# Mutating a minibinder against a Bacteroidota GCN5-related N-acetyltransferase

The target is a GCN5-related N-acetyltransferase from Bacteroidota.

Target sequence: MKVKTLENERAKLLALENYHYSDLLPLSKEVDLNAYGGSDISTGPKLKAYIKDAIERRELGTALPFIIFDKKLCKFAGSTRYGNIDDVNKIVHIGWTWLGEDFRGSGLNLHVKFLMLRYAFEKLRYERVEFRIDERNIRSRKAVEKLGAILEGIMRKDIITKNGRRRNSCCYSILKEEWEEIKNTRFIDILDNKEE

Starting binder sequence: VISYEELLEKVKEAYREALREAIAQGKALPAAARGRRLPPSSIAAYMAAIRKALREYGATPEQAREIEEIARRMLTTPDRSSS

Predicted structure:
């Protein structure tokens, strides 16, 4: 599966490459950036290892990692990923999303999710998109619920976060047959602001 | 001479084929492996399929060693979601 740039009027998702290290390093050092996650990207060596691991998973077809560019601010804003790609059952996970503080709450993430959901359902023909969100991460839970994602359950003691806490993870999903309604209701403001 | 990129595409197809075979046999599978550990027997089967593809498409010893190392690491180290 060849990685394609995904883009609209606000966001550009480029295939993550090792040379994006310098673009991501200032963001990855931000305090509490990945407090709910299992990955530690807080130092240069750790960020390099993170990027290398993501690219290796892409080489074997299990992930499609991106760097996020905010076209409004003309700055790289963070990273996101399709992961745990199951091309036989047509299931994919959207996550590994981290945005620098200046980009959170800015409307950028809505565009990022739109681009990824549209590509997954319309081009890649996936049947199911999953999200895994720390039970304690209320902001992220509300964000995916607002997109119409359905809570399917809570995986108790699912992973250990970078700070050693055993987190419970909420499993959310969106299905292919739900996408057209979600696109035309939850993303209506993005659809009306087409970029030429 | 096959490029590294072409070799990777053949390896990915071999992995998908092994996945389909495991499904047909009713074995524990990619849905169960989405961020979770695979059974050792499943890892061995996927690695065997990858090594067969590497031999079939003429990977150099260096290419084979590199791809096998990456594949083994990915199959033994779950890619866990962060959010």
């Amino acid at each position: 599966m060849k990685v394609k740039t995904l883009e609209n009027e606000r966001a550009k998702l480029l295939a993550l490459e090792n040379y994006h290290y310098s673009d991501l390093l200032p963001l990855s050092k931000e305090v509490d950036l990945n407090a709910y996650g299992g990955s530690d990207i807080s130092t240069g060596p750790k960020l390099k290892a993170y990027i290398k691991d993501a690219i290796e998973r892409r080489e074997l077809g299990t992930a499609l990692p991106f760097i996020i560019f905010d076209k409004k601010l003309c700055k790289f804003a963070g990273s996101t990923r399709y992961g745990n790609i199951d091309d036989v059952n047509k299931i994919v996970h959207i996550g590994w999303t981290w945005l620098g503080e200046d980009f959170r709450g800015s409307g950028l993430n809505l565009h990022v999710k739109f681009l990824m959901l549209r590509y997954a359902f319309e081009k890649l023909r996936y049947e199911r998109v999953e999200f895994r969100i720390d039970e304690r991460n209320i902001r992220s839970r509300k964000a995916v619920e607002k997109l119409g994602a359905i809570l399917e359950g809570i995986m108790r003691k699912d992973i250990i976060t970078k700070n050693g806490r055993r987190r419970n993870s909420c499993c959310y999903s969106i299905l292919k047959e739900e996408w057209e309604e979600i696109k035309n209701t939850r993303f209506i403001d993005i659809l009306d602001n087409k970029e030429e | 001479v096959i490029s590294y990129e072409e070799l990777l595409e053949k390896v990915k197809e071999a992995y998908r084929e092994a996945l389909r075979e495991a499904i047909a046999q009713g074995k524990a599978l990619p849905a169960a492996a989405r961020g979770r550990r695979l059974p050792p027997s499943s890892i061995a089967a996927y690695m065997a399929a990858i090594r067969k593809a590497l031999r079939e498409y003429g990977a150099t010893p260096e290419q084979a060693r590199e791809i096998e190392e990456i594949a083994r690491r990915m199959l033994t180290t779950p890619d866990r979601s962060s959010s």

Every structure and outcome here is a computed prediction, and none has been measured.

## Helix 1 and the binder's loops

Round 1. In helix 1 of the starting binder, Lys12 rests against the target's Leu60 and Gly61. Does K12F raise, lower or preserve predicted binding?

Prediction: Lowers it. The variant cannot be placed reliably on the target. A rigid aromatic ring may suit this spot less well than a flexible, positive side chain. The starting binder remains the working design, which changes only when a variant outranks it.

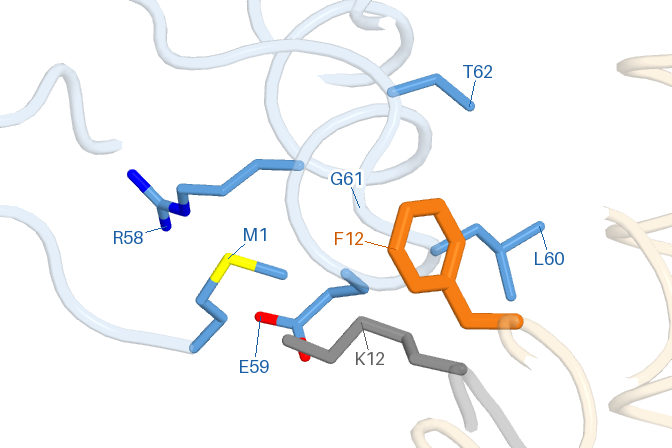
K12F near the target's Glu59, Leu60 and Gly61, with the old side chain gray, the new one orange and target residues blue. Each close-up shows one of several predicted models, with close polar atoms joined by dashes; the text goes by what most predictions agree on, which may be fewer bonds.

Round 2. The binder's loop residue Gly35 grazes the target's Asn84, while Ser82, in its C-terminal tail, lies against the target's Gly37. Is G35L with S82L harmful or helpful?

Prediction: Harmful, apparently. No dependable bound arrangement emerges. Leucine could restrict the glycine loop or crowd the tail, and the pair does not separate these possibilities.

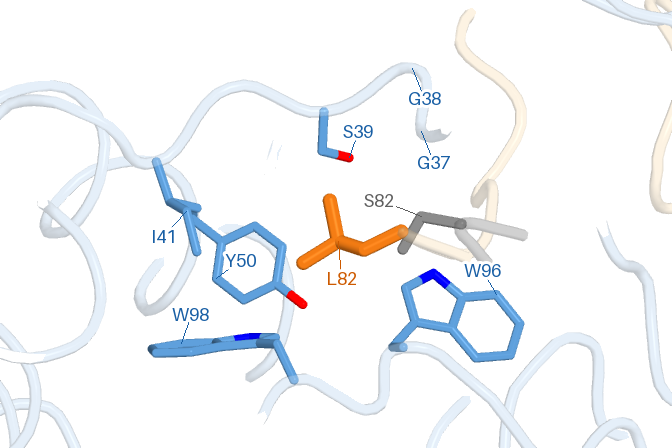
S82L beside the target's Gly37, Gly38, Ser39 and Trp96.

Round 3. The binder's Lys12 touches the target's Leu60 and Gly61. Its tail residue Arg80 hydrogen-bonds with the target's Trp96 and Asp158 and leans on Ile159. Is K12M with R80H expected to weaken or strengthen the binder's grip?

Prediction: Weakens it. The binder's placement becomes uncertain. Losing the positive charge at position 12 would fit round 1, but His80 could also contribute.

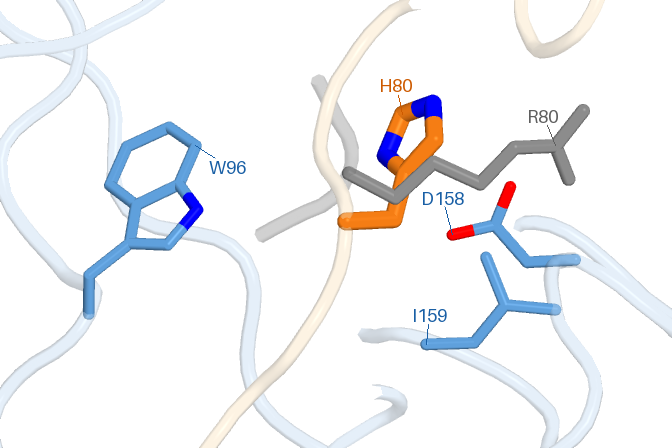
R80H, overlaid on the earlier design's pose, near the target's Trp96, Asp158 and Ile159.

Round 4. The binder's Arg16, in helix 1, meets the target's Asp87, and its Arg80 engages the target's Trp96, Asp158 and Ile159. Does R16H with R80N raise, lower or preserve modelled binding?

Prediction: Roughly preserves it, so neither mutation is kept. His16 only skims the target's Asp87 and Val88. Asn80 loses the bond to Asp158 but still touches Ile159 and bonds to Trp96 through its own backbone. Those contacts need no arginine, which may explain the tolerance.

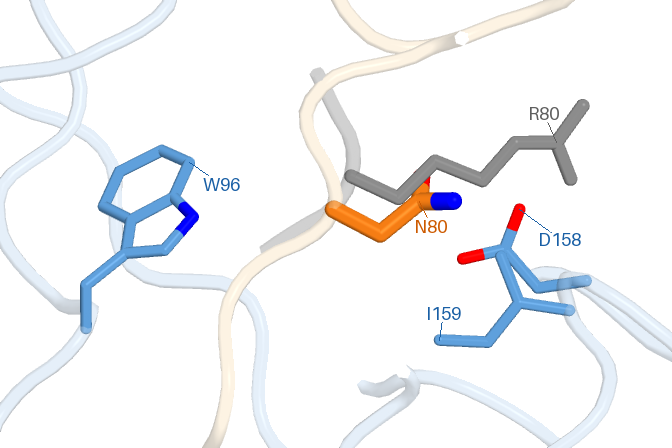
R80N with the target's Trp96, Asp158 and Ile159.

## The tail beside the target's Arg57 and Arg81

Round 5. The binder's Asp79 forms salt bridges with the target's Arg57 and Arg81, hydrogen-bonds to Asn84 and Trp96, and sits near the like-charged Asp53. The binder's Arg16 touches the target's Asp87. Is R16N with D79K harmful or helpful?

Prediction: Harmful, apparently. The modelled complex is too uncertain to read. The target's arginines plausibly repel a lysine at position 79, though R16N may share the blame.

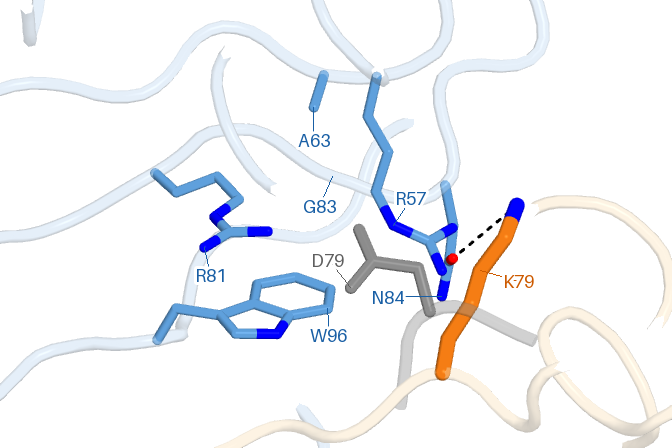
D79K among the target's Arg57, Arg81, Asn84 and Trp96.

Round 6. D79Q alone neutralizes the binder aspartate that pairs with the target's Arg57 and Arg81. Does it weaken or strengthen the predicted grip?

Prediction: Neither, the grip is essentially unchanged, and Asp79 stays. Gln79 hydrogen-bonds to the target's Arg81 and nestles against Arg57, Gly83 and Trp96. Elsewhere, the binder's Arg16 gains a salt bridge to the target's Asp87. A neutral polar group seems sufficient at position 79.

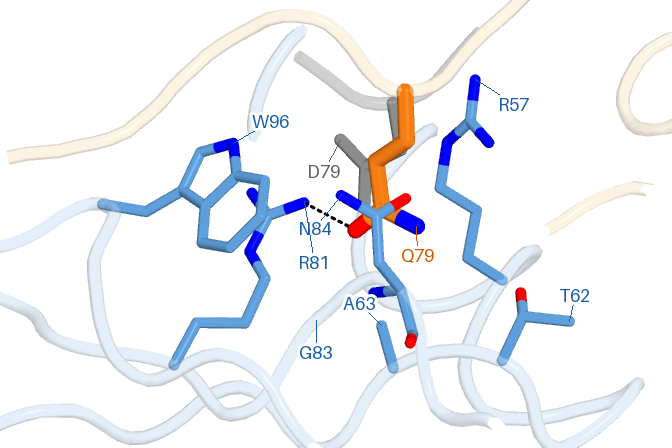
D79Q with the target's Arg57, Arg81, Gly83 and Trp96.

## The helices around the target's Leu60

Round 7. Met74, in the binder's helix 3, lies against the target's Arg57 and Leu60. Does M74V raise, lower or preserve computed binding?

Prediction: Raises it greatly, and M74V enters the working design. Val74 keeps both partners and adds the target's Glu56. The target's Leu60 also gains contact with the binder's Leu75 and loses it with Ile70. A short, branched side chain probably lets the helix settle more snugly.

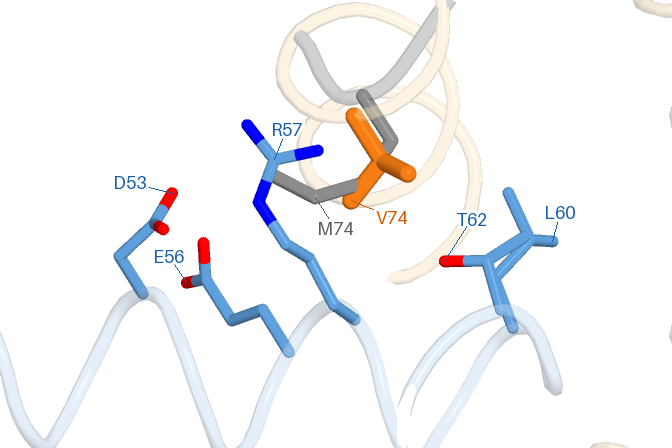
M74V facing the target's Glu56, Arg57 and Leu60.

Round 8. The binder's Lys12 now touches the target's Glu59, Leu60 and Gly61, while its Tyr15 only brushes the target's Leu60 and Thr62. Is K12R with Y15L harmful or helpful?

Prediction: Helpful, apparently, and both are carried forward. Arg12 hydrogen-bonds to the backbone of the target's Glu59 and stays against Leu60 and Gly61, while Leu15 hardly reaches Leu60. Among other shifts, the binder's Arg36 meets the target's Met155. Arginine may suit the exposed carbonyls where this target helix ends, but neither mutation is tested alone.

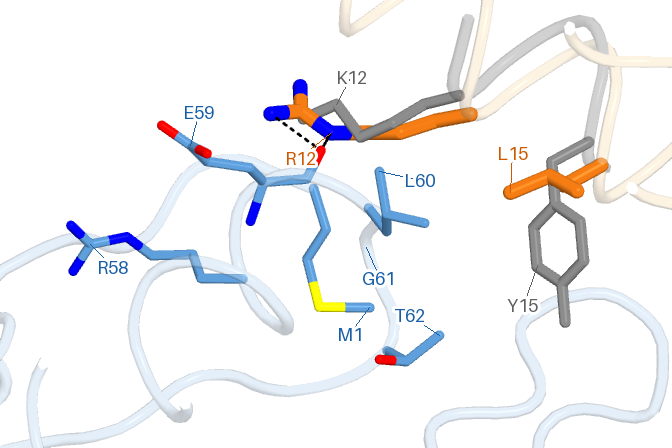
K12R and Y15L near the target's Glu59, Leu60, Gly61 and Thr62.

## The tail's tip and the helix margins

Round 9. The binder's Glu69, in helix 3, has no stable target partner, and its tail residue Ser81 hydrogen-bonds to the backbone of the target's Arg132. Is E69Q with S81P expected to weaken or strengthen the grip?

Prediction: Neither, and the working design stands. Gln69 is still unengaged. Pro81 gives up the hydrogen bond but rests against the target's Trp96 and Arg132, perhaps an even trade.

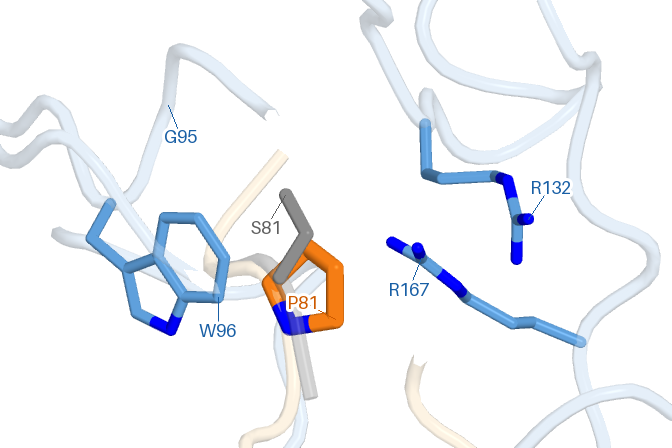
S81P beside the target's Trp96, Arg132 and Arg167.

Round 10. Glu9, in the binder's helix 1, makes glancing contact with the target's Met1. Does E9D raise, lower or preserve predicted binding?

Prediction: Preserves it, more or less, and Glu9 stays. The shorter Asp9 has no lasting target contact, suggesting there was little to lose.

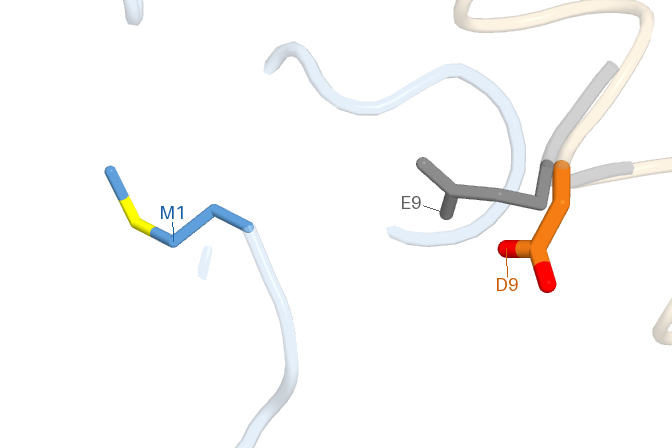
E9D near the target's Met1.

Round 11. The binder's Arg73, in helix 3, pairs with the target's Glu56 but lies near the positive Lys52. Its terminal Ser83 touches the target's Ile133 and makes backbone hydrogen bonds to Asp134 and Arg167. Is R73H with S83D harmful or helpful?

Prediction: Neither, apparently, and the pair is set aside. His73 hydrogen-bonds to the target's Asp53. Asp83 bonds to the target's Asp134 and Asn137 and forms a salt bridge with Arg167. Gains at the tail may offset the lost bridge to Glu56.

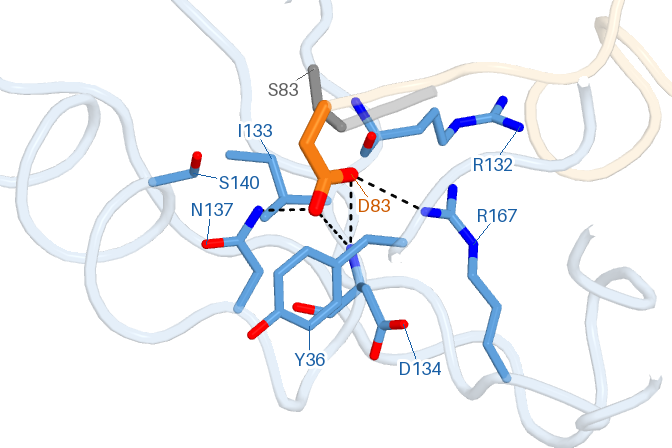
S83D with the target's Ile133, Asp134, Asn137 and Arg167.

Round 12. The binder's Ser82 now only skims the target around Gly37 and Trp96. Does S82D weaken or strengthen the modelled grip?

Prediction: Neither, it is about the same, and Ser82 stays. Asp82 presses against the target's Gly37 and Trp96 and hydrogen-bonds to Gly38 and Ser39. The cost of stripping water from a carboxylate may cancel the benefit of these bonds.

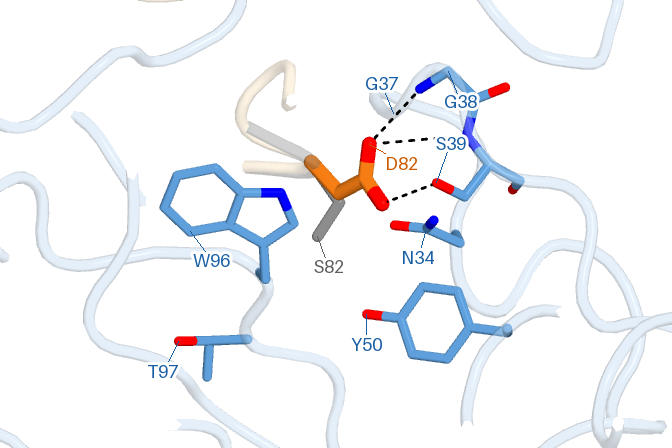
S82D beside the target's Gly37, Gly38, Ser39 and Trp96.

## The helical face, from the target's Leu60 to Val88

Round 13. The binder's Val74 sits against the target's Glu56, Arg57 and Leu60. Does V74Y raise, lower or preserve computed binding?

Prediction: Lowers it sharply. Tyr74 touches the target's Leu60 and Thr62 but loses Glu56 and Arg57. With valine far ahead of both methionine and tyrosine, the likely explanation is a space that best fits a compact side chain.

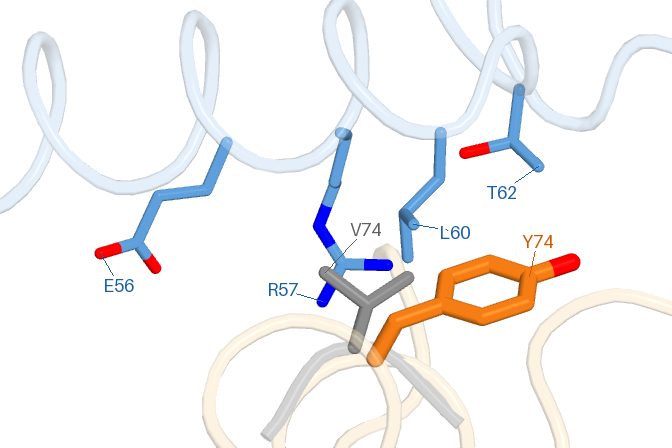
V74Y facing the target's Glu56, Arg57, Leu60 and Thr62.

Round 14. Along the binder's helix 1, Leu8 contacts the target's Glu59, and Arg20 contacts the target's Val88. Is L8V with R20D harmful or helpful?

Prediction: Very harmful, apparently. Val8 still reaches Glu59, but Asp20 scarcely meets Val88, which also loses the binder's Arg16 and gains its Ile23. Aspartate lacks arginine's long nonpolar stem and brings negative charge toward an acidic target loop. Both new residues also favor helices less, so either could contribute.

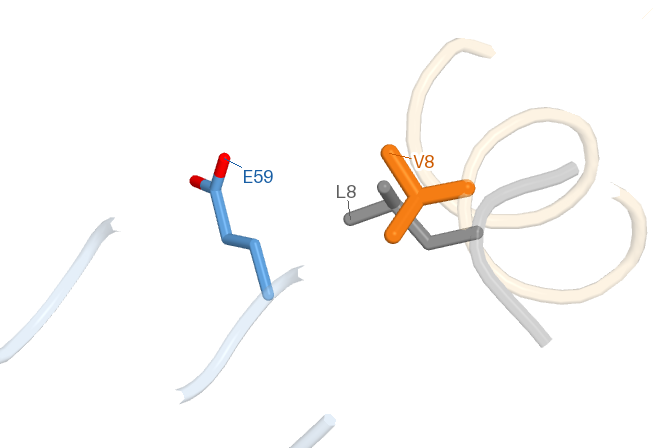
L8V beside the target's Glu59.

Round 15. In the same binder helix, Leu15 grazes the target's Leu60, and Leu19 rests on the target's Val88. Is L15A with L19F expected to weaken or strengthen the grip?

Prediction: Weakens it, so both leucines stay. Ala15 loses touch with the target, while Phe19 reaches the target's Asp86 as well as Val88. The binder's Arg36 leaves the target's Met155. These small contact changes do not clearly explain the decline.

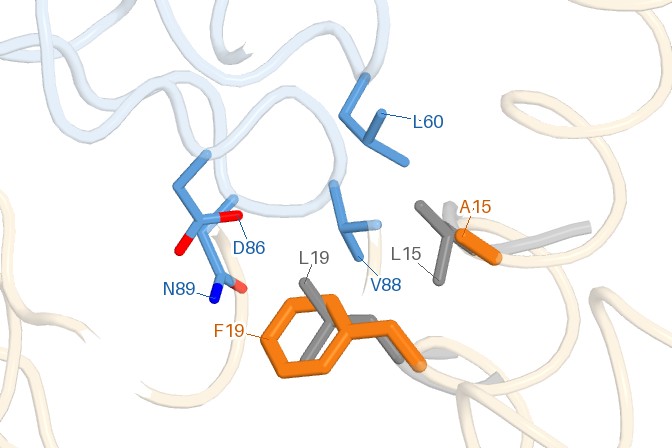
L15A and L19F near the target's Leu60, Asp86 and Val88.

## The loops near the target's Asn84 and Ile159

Round 16. The backbone of the binder's tail residue Thr77 hydrogen-bonds to the target's Arg57. The binder's Arg80 engages the target's Trp96 and Ile159 and has both a hydrogen bond and a salt bridge with Asp158. Does T77Y with R80Y raise, lower or preserve predicted binding?

Prediction: Raises it, and both join the working design. The tyrosines keep the backbone bonds to Arg57 and Trp96, and Tyr80 stays on Ile159 while releasing Asp158. The binder's middle loop also shifts: Ala33 and Gly35 engage the target's Asn84, and Arg34 loses its salt bridge to the target's Glu130. The gain may reflect this shift or a ring lying against Ile159, and it cannot be assigned to either mutation alone.

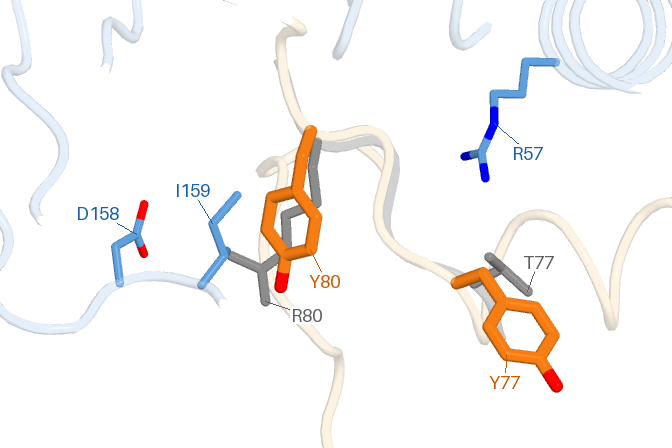
T77Y and R80Y with the target's Arg57, Asp158 and Ile159.

Round 17. The binder's Ala33 tucks against the target's Thr62, Asn84 and Ile85, and its Tyr77 backbone bonds to the target's Arg57. Is A33N with Y77T harmful or helpful?

Prediction: Neither, apparently, so Ala33 and Tyr77 remain. Asn33 keeps alanine's partners, adds the target's Asp86 and hydrogen-bonds to the backbones of Asn84 and Ile85. Thr77 retains the bond to Arg57. The ring at position 77 may be dispensable, unless Asn33 compensates for its loss.

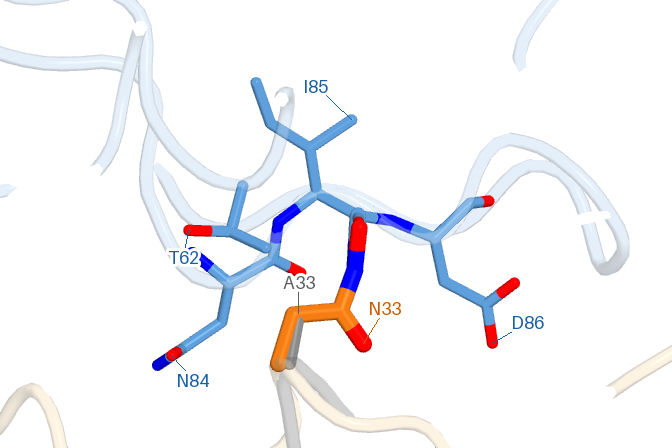
A33N among the target's Thr62, Asn84, Ile85 and Asp86.

Round 18. The binder's Arg12 bonds to the target's Glu59 backbone and touches Leu60 and Gly61. The binder's Ala33 meets the target's Thr62, Asn84 and Ile85. Does R12K with A33L weaken or strengthen the modelled grip?

Prediction: Weakens it. Lys12 keeps Leu60 and Gly61 but loses the hydrogen bond, and Leu33 finds no stable partner. The binder's Gly35 releases the target's Asn84, although its Arg34 regains the target's Glu130. Both the lost bond and a displaced loop could contribute.

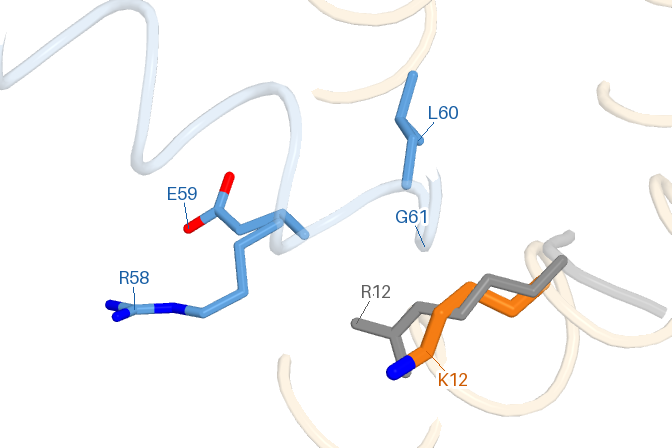
R12K beside the target's Glu59, Leu60 and Gly61.

## The whole interface

The best design comes from round 16 and carries K12R, Y15L, M74V, T77Y and R80Y. It ranks far above the start, and its interface is predicted with confidence.

Final binder sequence: VISYEELLEKVREALREALREAIAQGKALPAAARGRRLPPSSIAAYMAAIRKALREYGATPEQAREIEEIARRVLTYPDYSSS

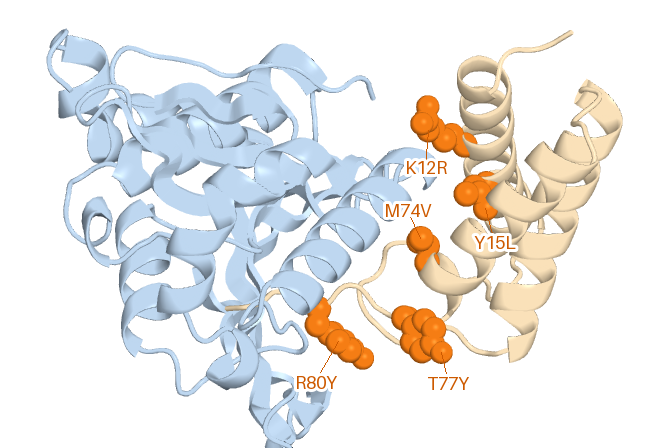
The final complex, with the target pale blue, the binder pale orange and side chains that differ from the start as orange spheres.

Against the target's Glu56, Arg57 and Leu60, the predictions most clearly favor a compact hydrophobic residue, valine, at binder position 74. On helix 1 they favor arginine at 12, reaching the target's Glu59 backbone, along with leucines at 8, 15 and 19 and arginine at 20, although most of that evidence comes from paired mutations.

In the binder's tail, they favor aspartate or glutamine at 79, beside the target's Arg57 and Arg81. Position 80 appears to want its backbone on the target's Trp96 and a side chain, such as tyrosine, against Ile159. Alanine or asparagine fits binder position 33, and extra polar contacts at 82 and 83 bring no evident gain.

The predictions argue against bulk at binder position 74 and phenylalanine at 12. Less certainly, because each came with another mutation, they also disfavor methionine at 12, aspartate at 20, lysine at 79 and leucine at loop positions 33, 35 and 82.